Designing a minibinder against RecX

The starting design was a 94-residue minibinder, modelled with its first and fourth helices against the regulatory protein RecX.

Target sequence: MKPRLSLKGRGLQILAQREHSRSELRRKLMVHARKPAGEGEAPVDEDTAAEQVDTVLDWLQANRYLSEERFVESRIHVRAARYGNLRIKQELAQHGVALSAEVADQLKGSEAARAREVWARKFGEPPQDAAERARQMRFLAARGFSGEAIRRALQGAADEDT

Starting design: MSERARAIKNEELRVTLADALADLRKAIEASGGDKELSAEVDKIEEMAKTATLDTAEDILKAVESIIDSRKLSKSVAKKLYSMRDYLKDVIASA

The predicted pose of the binder on its target:
Amino acid sequence: MKPRLSLKGRGLQILAQREHSRSELRRKLMVHARKPAGEGEAPVDEDTAAEQVDTVLDWLQANRYLSEERFVESRIHVRAARYGNLRIKQELAQHGVALSAEVADQLKGSEAARAREVWARKFGEPPQDAAERARQMRFLAARGFSGEAIRRALQGAADEDT
Amino acid sequence: MSERARAIKNEELRVTLADALADLRKAIEASGGDKELSAEVDKIEEMAKTATLDTAEDILKAVESIIDSRKLSKSVAKKLYSMRDYLKDVIASA
Repeated sequence: MKPRLSLKGRGLQILAQREHSRSELRRKLMVHARKPAGEGEAPVDEDTAAEQVDTVLDWLQANRYLSEERFVESRIHVRAARYGNLRIKQELAQHGVALSAEVADQLKGSEAARAREVWARKFGEPPQDAAERARQMRFLAARGFSGEAIRRALQGAADEDT
Repeated sequence: MSERARAIKNEELRVTLADALADLRKAIEASGGDKELSAEVDKIEEMAKTATLDTAEDILKAVESIIDSRKLSKSVAKKLYSMRDYLKDVIASA
């Protein structure tokens, strides 16, 4: 017999778990808004639900509970140890979010070192022939590392082996 | 629990209690506007404005005191039971 959370309450509950983009939280709040407020009640119509959700999102953003900047920082923190910049940018673009020039420069500057760390964890040995080199490069490319970052990561491995 | 997560949960608690108290006041007015009950709800409302996970148990005790000590209309009782059950869930999850 607990009260059903309001849209604000639900939004705060969701954000307490982790950072969200506005678009991601909007989708979750729309699901909540479409549910009947009580047993036997009709659902709120789509336009009314959207208006209420957008009002709550504005409130959450104005009070800094919702932040695009923190979402970007959190996503990069989670992804950068395992993925290249192409994958990170693709994920953010799905949220309608782009990197600032400063953050993009930081990620570009670190990509080769990150690729080398992923390479070291997965392989740890320089490729012994061209077929193995191509396999290693394809693995790193699948994780979204740029060709330049991959070449630099593998070049460092060869230099250490000599 | 992170400091950010705790702060957001404190705000969730305050928002949810404010909404529940507004509904409770509507039920009290619809049931004849009991002035003594309204005054007790005022005290809970003041506690709710600054509610945190640390003070949730005190608010629960105040809600339970009203439930145990008064004859309540069905609609008013239902609102108080909802608030009690919410607070118990918050405390259990803390």

Binder helix 1 lay along the target helix bearing Gly9, Leu12 and Ala16, and reached target Glu19 and Tyr65 in nearby loops. Binder helix 4 met the target's N-terminus, where binder Asp89 formed a salt bridge with target Lys2. All structures and binding changes here were predicted by computation, and none was measured. Each design was made from, and compared with, the best so far, called the template.

Design 1. A5N replaced binder Ala5, which only grazed target Ala16. Should it be adopted, the prediction ran, the target would be held far more weakly. No reliable pose emerged, and so faint an original contact did not explain the loss.

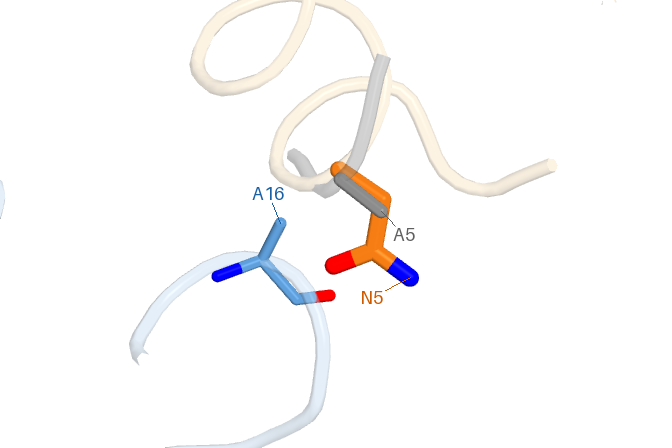
A5N beside target Ala16, with the old side chain gray, the new one orange and target residues blue. Throughout, dashed lines are the polar contacts of just the one model drawn; a bond that most other predictions lack is treated as absent in the text.

Design 2. R4Y, E11M and M83Q came together. Binder Arg4 had hydrogen-bonded to the backbone of target Leu15 and Tyr65 and paired with Glu19. Binder Glu11 had touched target Leu12 and hydrogen-bonded to Tyr65, while binder Met83 brushed target Pro3. The replacements made the binder a far worse predicted partner, with no dependable placement. Losing the salt bridge may have contributed.

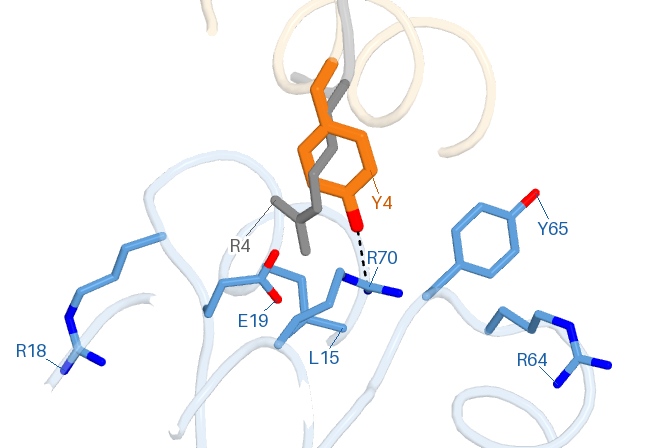
R4Y among target Leu15, Glu19, Tyr65 and Arg70.

Design 3. E12R, D19R and D85E changed binder Glu12, which lay against target Gly9, Leu12 and Gln13; binder Asp19, hydrogen-bonded to target Ser6; and binder Asp85, beside target Lys2. For predicted binding, the set was highly detrimental, and the pose became uncertain. Two added arginines may have suited this lysine- and arginine-rich region poorly.

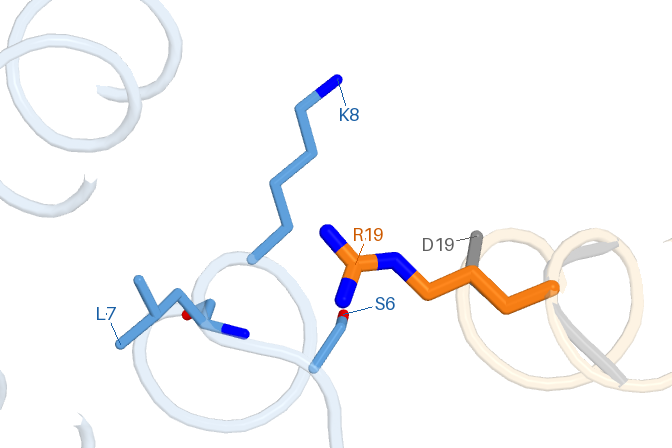
D19R, laid onto the template's pose, near target Ser6, Leu7 and Lys8.

Design 4. I8A, K78Y and D85Y were combined. Binder Ile8 had nestled among target Leu12, Leu15, Ala16 and Tyr65, binder Lys78 had no steady contact, and binder Asp85 touched target Lys2. For this variant, predicted binding deteriorated sharply, leaving no trustworthy pose. Alanine probably underfilled the hydrophobic patch, though its effect was not isolated.

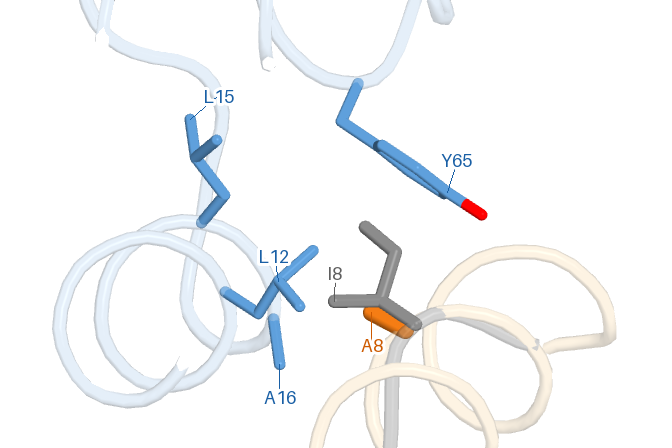
I8A, laid onto the template's pose, among target Leu12, Leu15, Ala16 and Tyr65.

Design 5. A5V, E11S and Y86I altered binder residues touching target Ala16, the Leu12 and Tyr65 pair, and Pro3, respectively. The variant was predicted to be a far worse binder than the template and could not be placed with confidence. Serine may have been too short to cover target Leu12, but the other replacements could also have mattered.

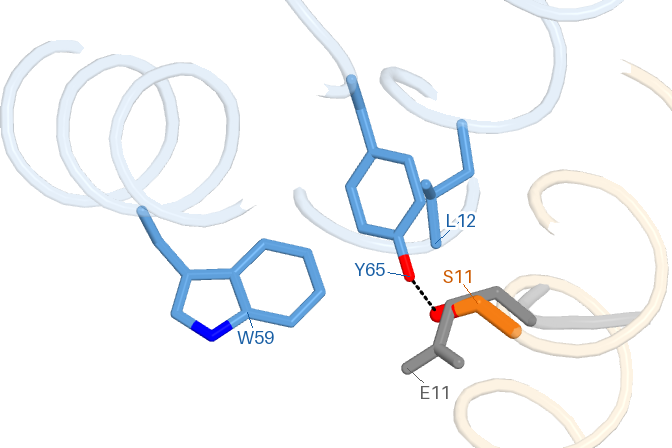
E11S near target Leu12, Trp59 and Tyr65.

Design 6. M83E replaced binder Met83, which scarcely reached target Pro3. With it adopted, the target was expected to be held far more weakly, and no convincing pose remained. The contacts offered no explanation, although a charge here might have disturbed the binder's own packing.

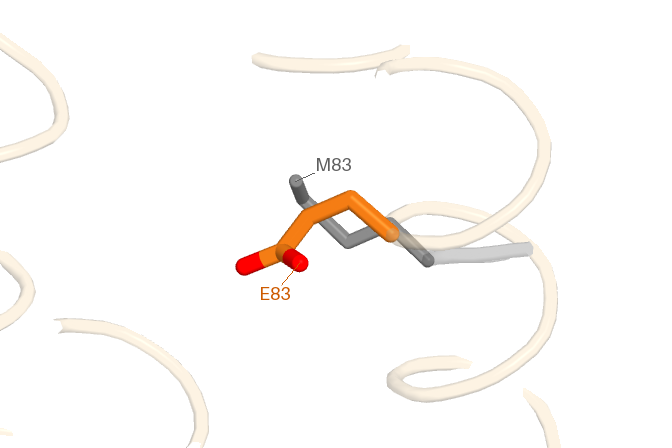
M83E, with no target residue close enough to be drawn.

Design 7. E12V, D19N and M83I changed the binder residues facing the target's Gly9 patch, Ser6 and Pro3, respectively. They made the binder bind far worse in the prediction, without a settled pose. Valine and isoleucine branch close to the backbone and may have suited these helices poorly, but no single cause could be identified.

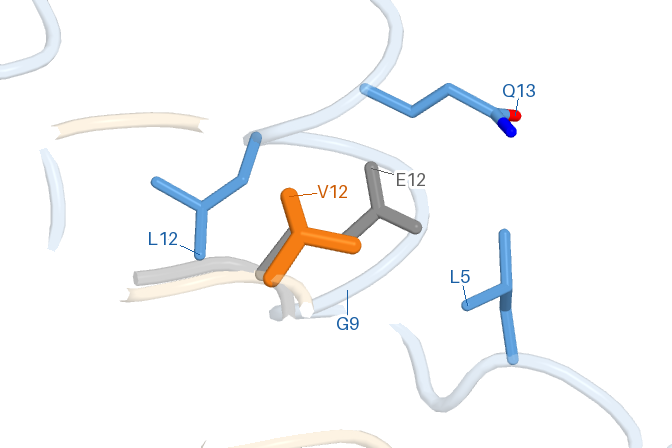
E12V near target Leu5, Gly9, Leu12 and Gln13.

Design 8. E12L alone replaced binder Glu12, which rested on target Gly9, Leu12 and Gln13. For predicted binding, it was beneficial, and this design became the template. The leucine kept the same neighbors. Glycine has no side chain, so it leaves an open patch that leucine probably covered without the cost of burying a charge.

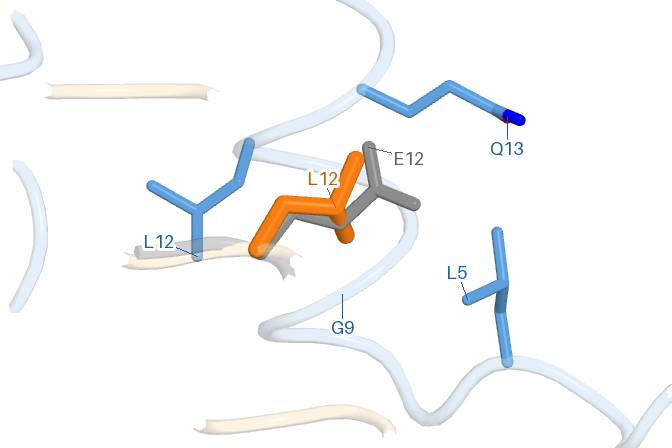
E12L near target Leu5, Gly9, Leu12 and Gln13.

Design 9. A5R, T16V and S82A came together. Binder Ala5 had grazed target Ala16, binder Thr16 had touched target Pro3 and Leu5, and binder Ser82 had hydrogen-bonded to the backbone of target Met1. For this variant, predicted binding improved, and all three were carried forward. Binder Arg5 lay against target Ala16 and hydrogen-bonded to the backbone there and at Gln17. Binder Val16 only skimmed target Leu5, binder Ala82 made no steady contact, and binder Arg4 lost its packing against target Glu19. Arginine's long reach to the end of the target helix was a plausible, though not isolated, source of the gain.

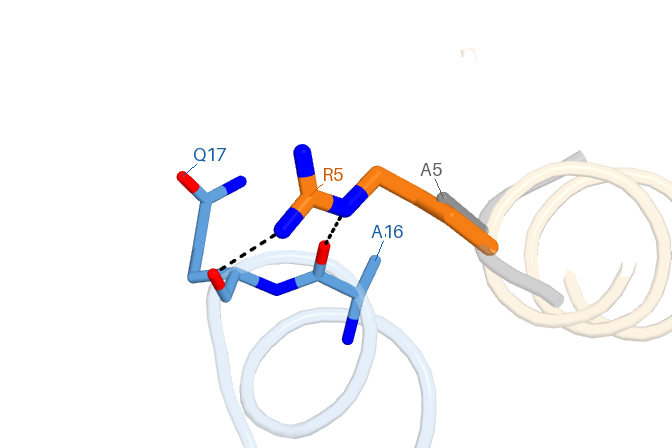
A5R beside target Ala16 and Gln17.

Design 10. I8V shortened binder Ile8, seated among target Leu12, Leu15, Ala16 and Tyr65. The variant was predicted to be about as good a binder as the template, which was retained. Valine kept these contacts, suggesting that a slightly smaller hydrophobic residue sufficed.

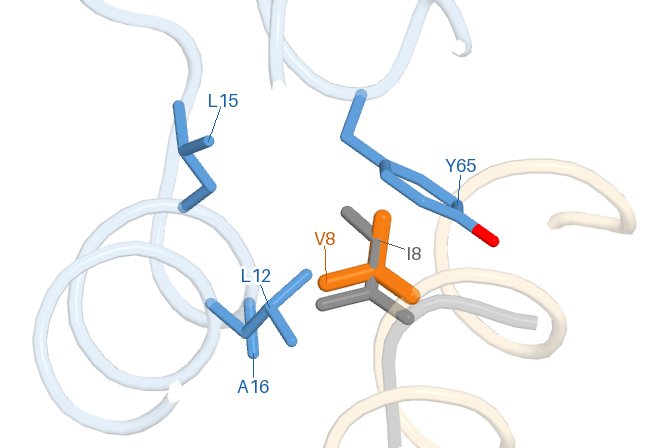
I8V among target Leu12, Leu15, Ala16 and Tyr65.

Design 11. E11M replaced binder Glu11, which now lay against target Leu12, Trp59 and Tyr65 and hydrogen-bonded to Tyr65. With this replacement, the target was expected to be held about equally tightly, and the template stood. Methionine kept the packing without the hydrogen bond, so length probably mattered more than charge.

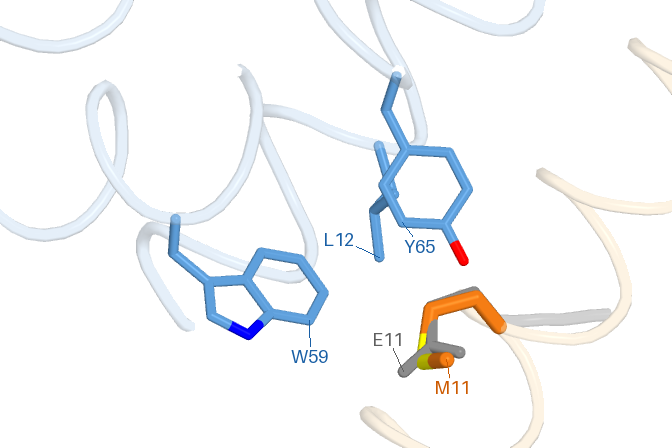
E11M near target Leu12, Trp59 and Tyr65.

Design 12. E11G and V15P changed the same glutamate and binder Val15, which touched target Lys8 and Leu12. Together they made the binder bind worse in the prediction. The pose shifted: binder Gly11 had no steady contact, and binder Pro15 met target Tyr65. Both residues tend to destabilize helices and may have distorted helix 1.

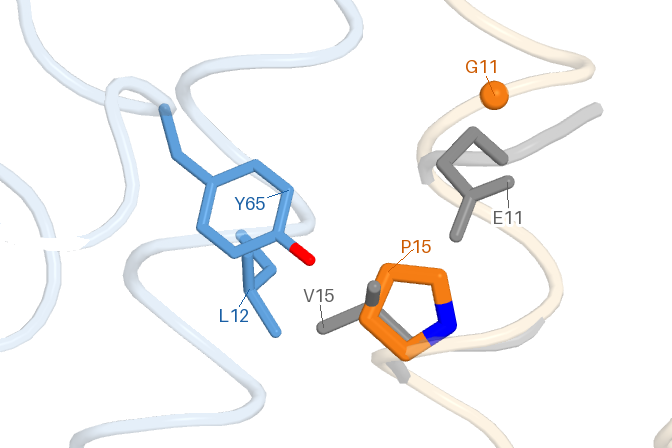
V15P and E11G near target Leu12 and Tyr65, with the old binder laid onto the new pose.

Design 13. A7W and K9L replaced binder Ala7, which just reached target Tyr65, and binder Lys9, which rested on target Ala16. For predicted binding, the pair was beneficial, giving a new template. Binder Trp7 lay against target Arg64 and Tyr65, and binder Leu9 stayed on target Ala16. Binder Arg4 gained a hydrogen bond to the target's Leu15 backbone and packed against Arg18 and Glu19 instead of Arg70, while binder Arg5 lost its bond to target Gln17. The broad ring and the nonpolar leucine may both have improved packing, but neither was tested alone.

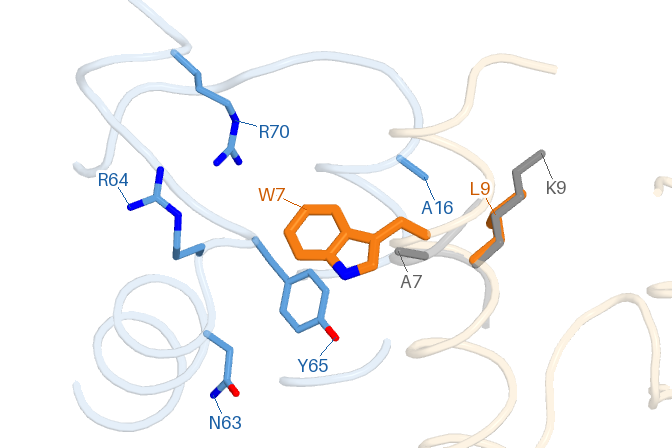
A7W and K9L near target Ala16, Arg64 and Tyr65.

Design 14. L9V, E11V and V15L altered binder Leu9, on target Ala16; binder Glu11, on target Leu12, Trp59 and Tyr65; and binder Val15, on target Lys8 and Leu12. For this variant, predicted binding deteriorated. Binder Val9 hardly reached target Ala16, binder Val11 lost target Trp59 and the hydrogen bond, and binder Leu15 touched only target Lys8. Binder Ile8 and Asp19 also parted from target Tyr65 and Ser6, respectively, suggesting a looser fit along the helix.

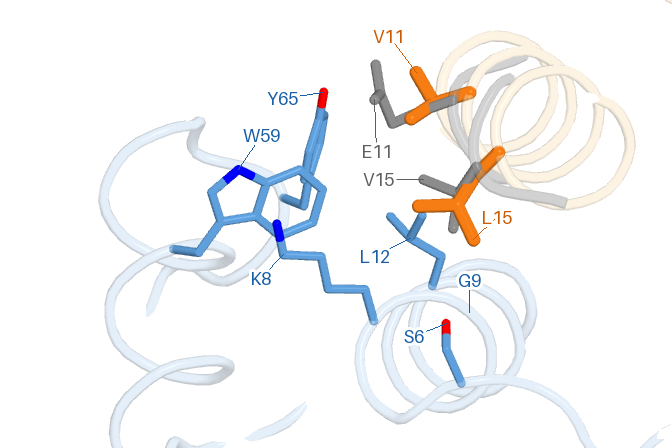
V15L and E11V near target Lys8, Leu12, Trp59 and Tyr65.

Design 15. E11D shortened binder Glu11, which spanned target Leu12, Trp59 and Tyr65. The variant was predicted to be a far worse binder than the template. Aspartate still hydrogen-bonded to target Tyr65 but lost Leu12 and Trp59. Binder Trp7, Ile8 and Val15 also lost target Arg64, Tyr65 and Lys8, respectively. As methionine had suggested, reach seemed to count for more than charge.

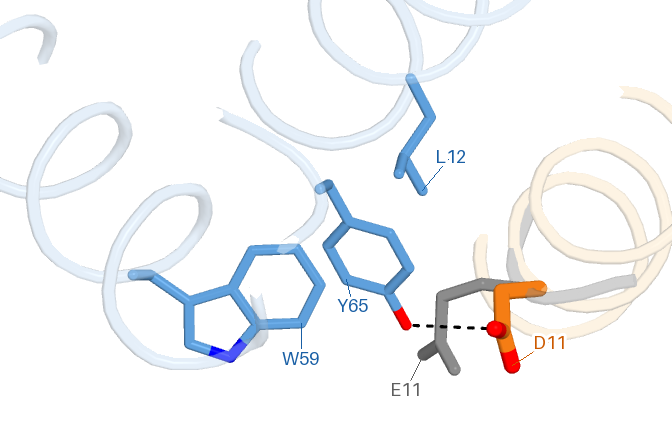
E11D near target Leu12, Trp59 and Tyr65.

Design 16. R4Y and W7F replaced binder Arg4, paired with target Glu19 and bonded to the Leu15 backbone, and binder Trp7, on target Arg64 and Tyr65. With both adopted, the target was expected to be held more weakly. Binder Tyr4 kept the backbone bond, touched target Arg70 and hydrogen-bonded to Glu19, but formed no salt bridge. Binder Phe7 reached only target Tyr65. Either the lost charge pair or the smaller ring could have been responsible.

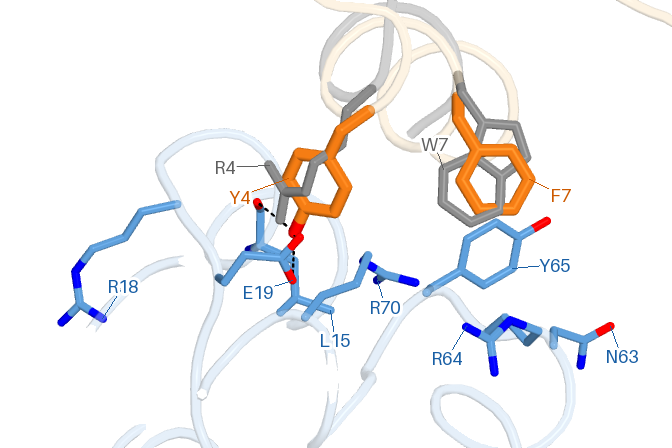
R4Y and W7F near target Leu15, Glu19, Arg64, Tyr65 and Arg70.

Design 13 was the best overall, carrying A5R, A7W, K9L, E12L, T16V and S82A. It had a confidently modelled interface and was predicted to bind far better than the start.

Final design: MSERRRWILNELLRVVLADALADLRKAIEASGGDKELSAEVDKIEEMAKTATLDTAEDILKAVESIIDSRKLSKSVAKKLYAMRDYLKDVIASA

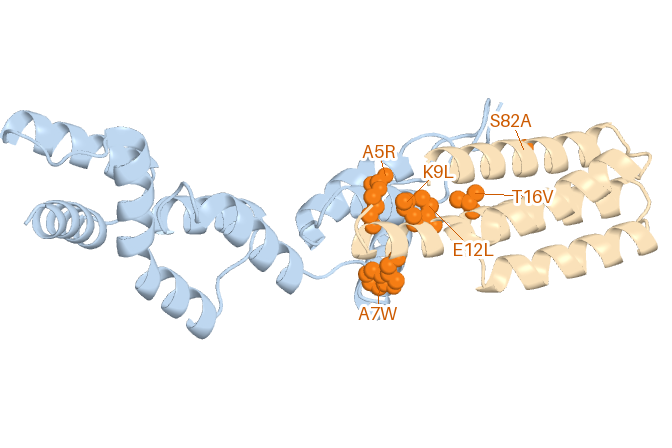
The final complex, with the target pale blue, the binder pale orange and the changed side chains as orange spheres.

The predictions favored an interface carried by binder helix 1. Around target Leu12, they favored leucine at binder position 12, isoleucine or valine at 8, and a long side chain, glutamate or methionine, at 11. With less certainty, since these changed only in groups, they favored tryptophan at binder position 7 against target Arg64 and Tyr65, leucine at 9, valine at 15, and arginines at 4 and 5 for target Glu19 and the nearby backbone. The best design also kept binder Asp19 on target Ser6 and binder Asp89 on target Lys2. The predictions argued against short residues at binder position 11, asparagine at 5, glutamate at 83, and glycine together with proline in the binding helix.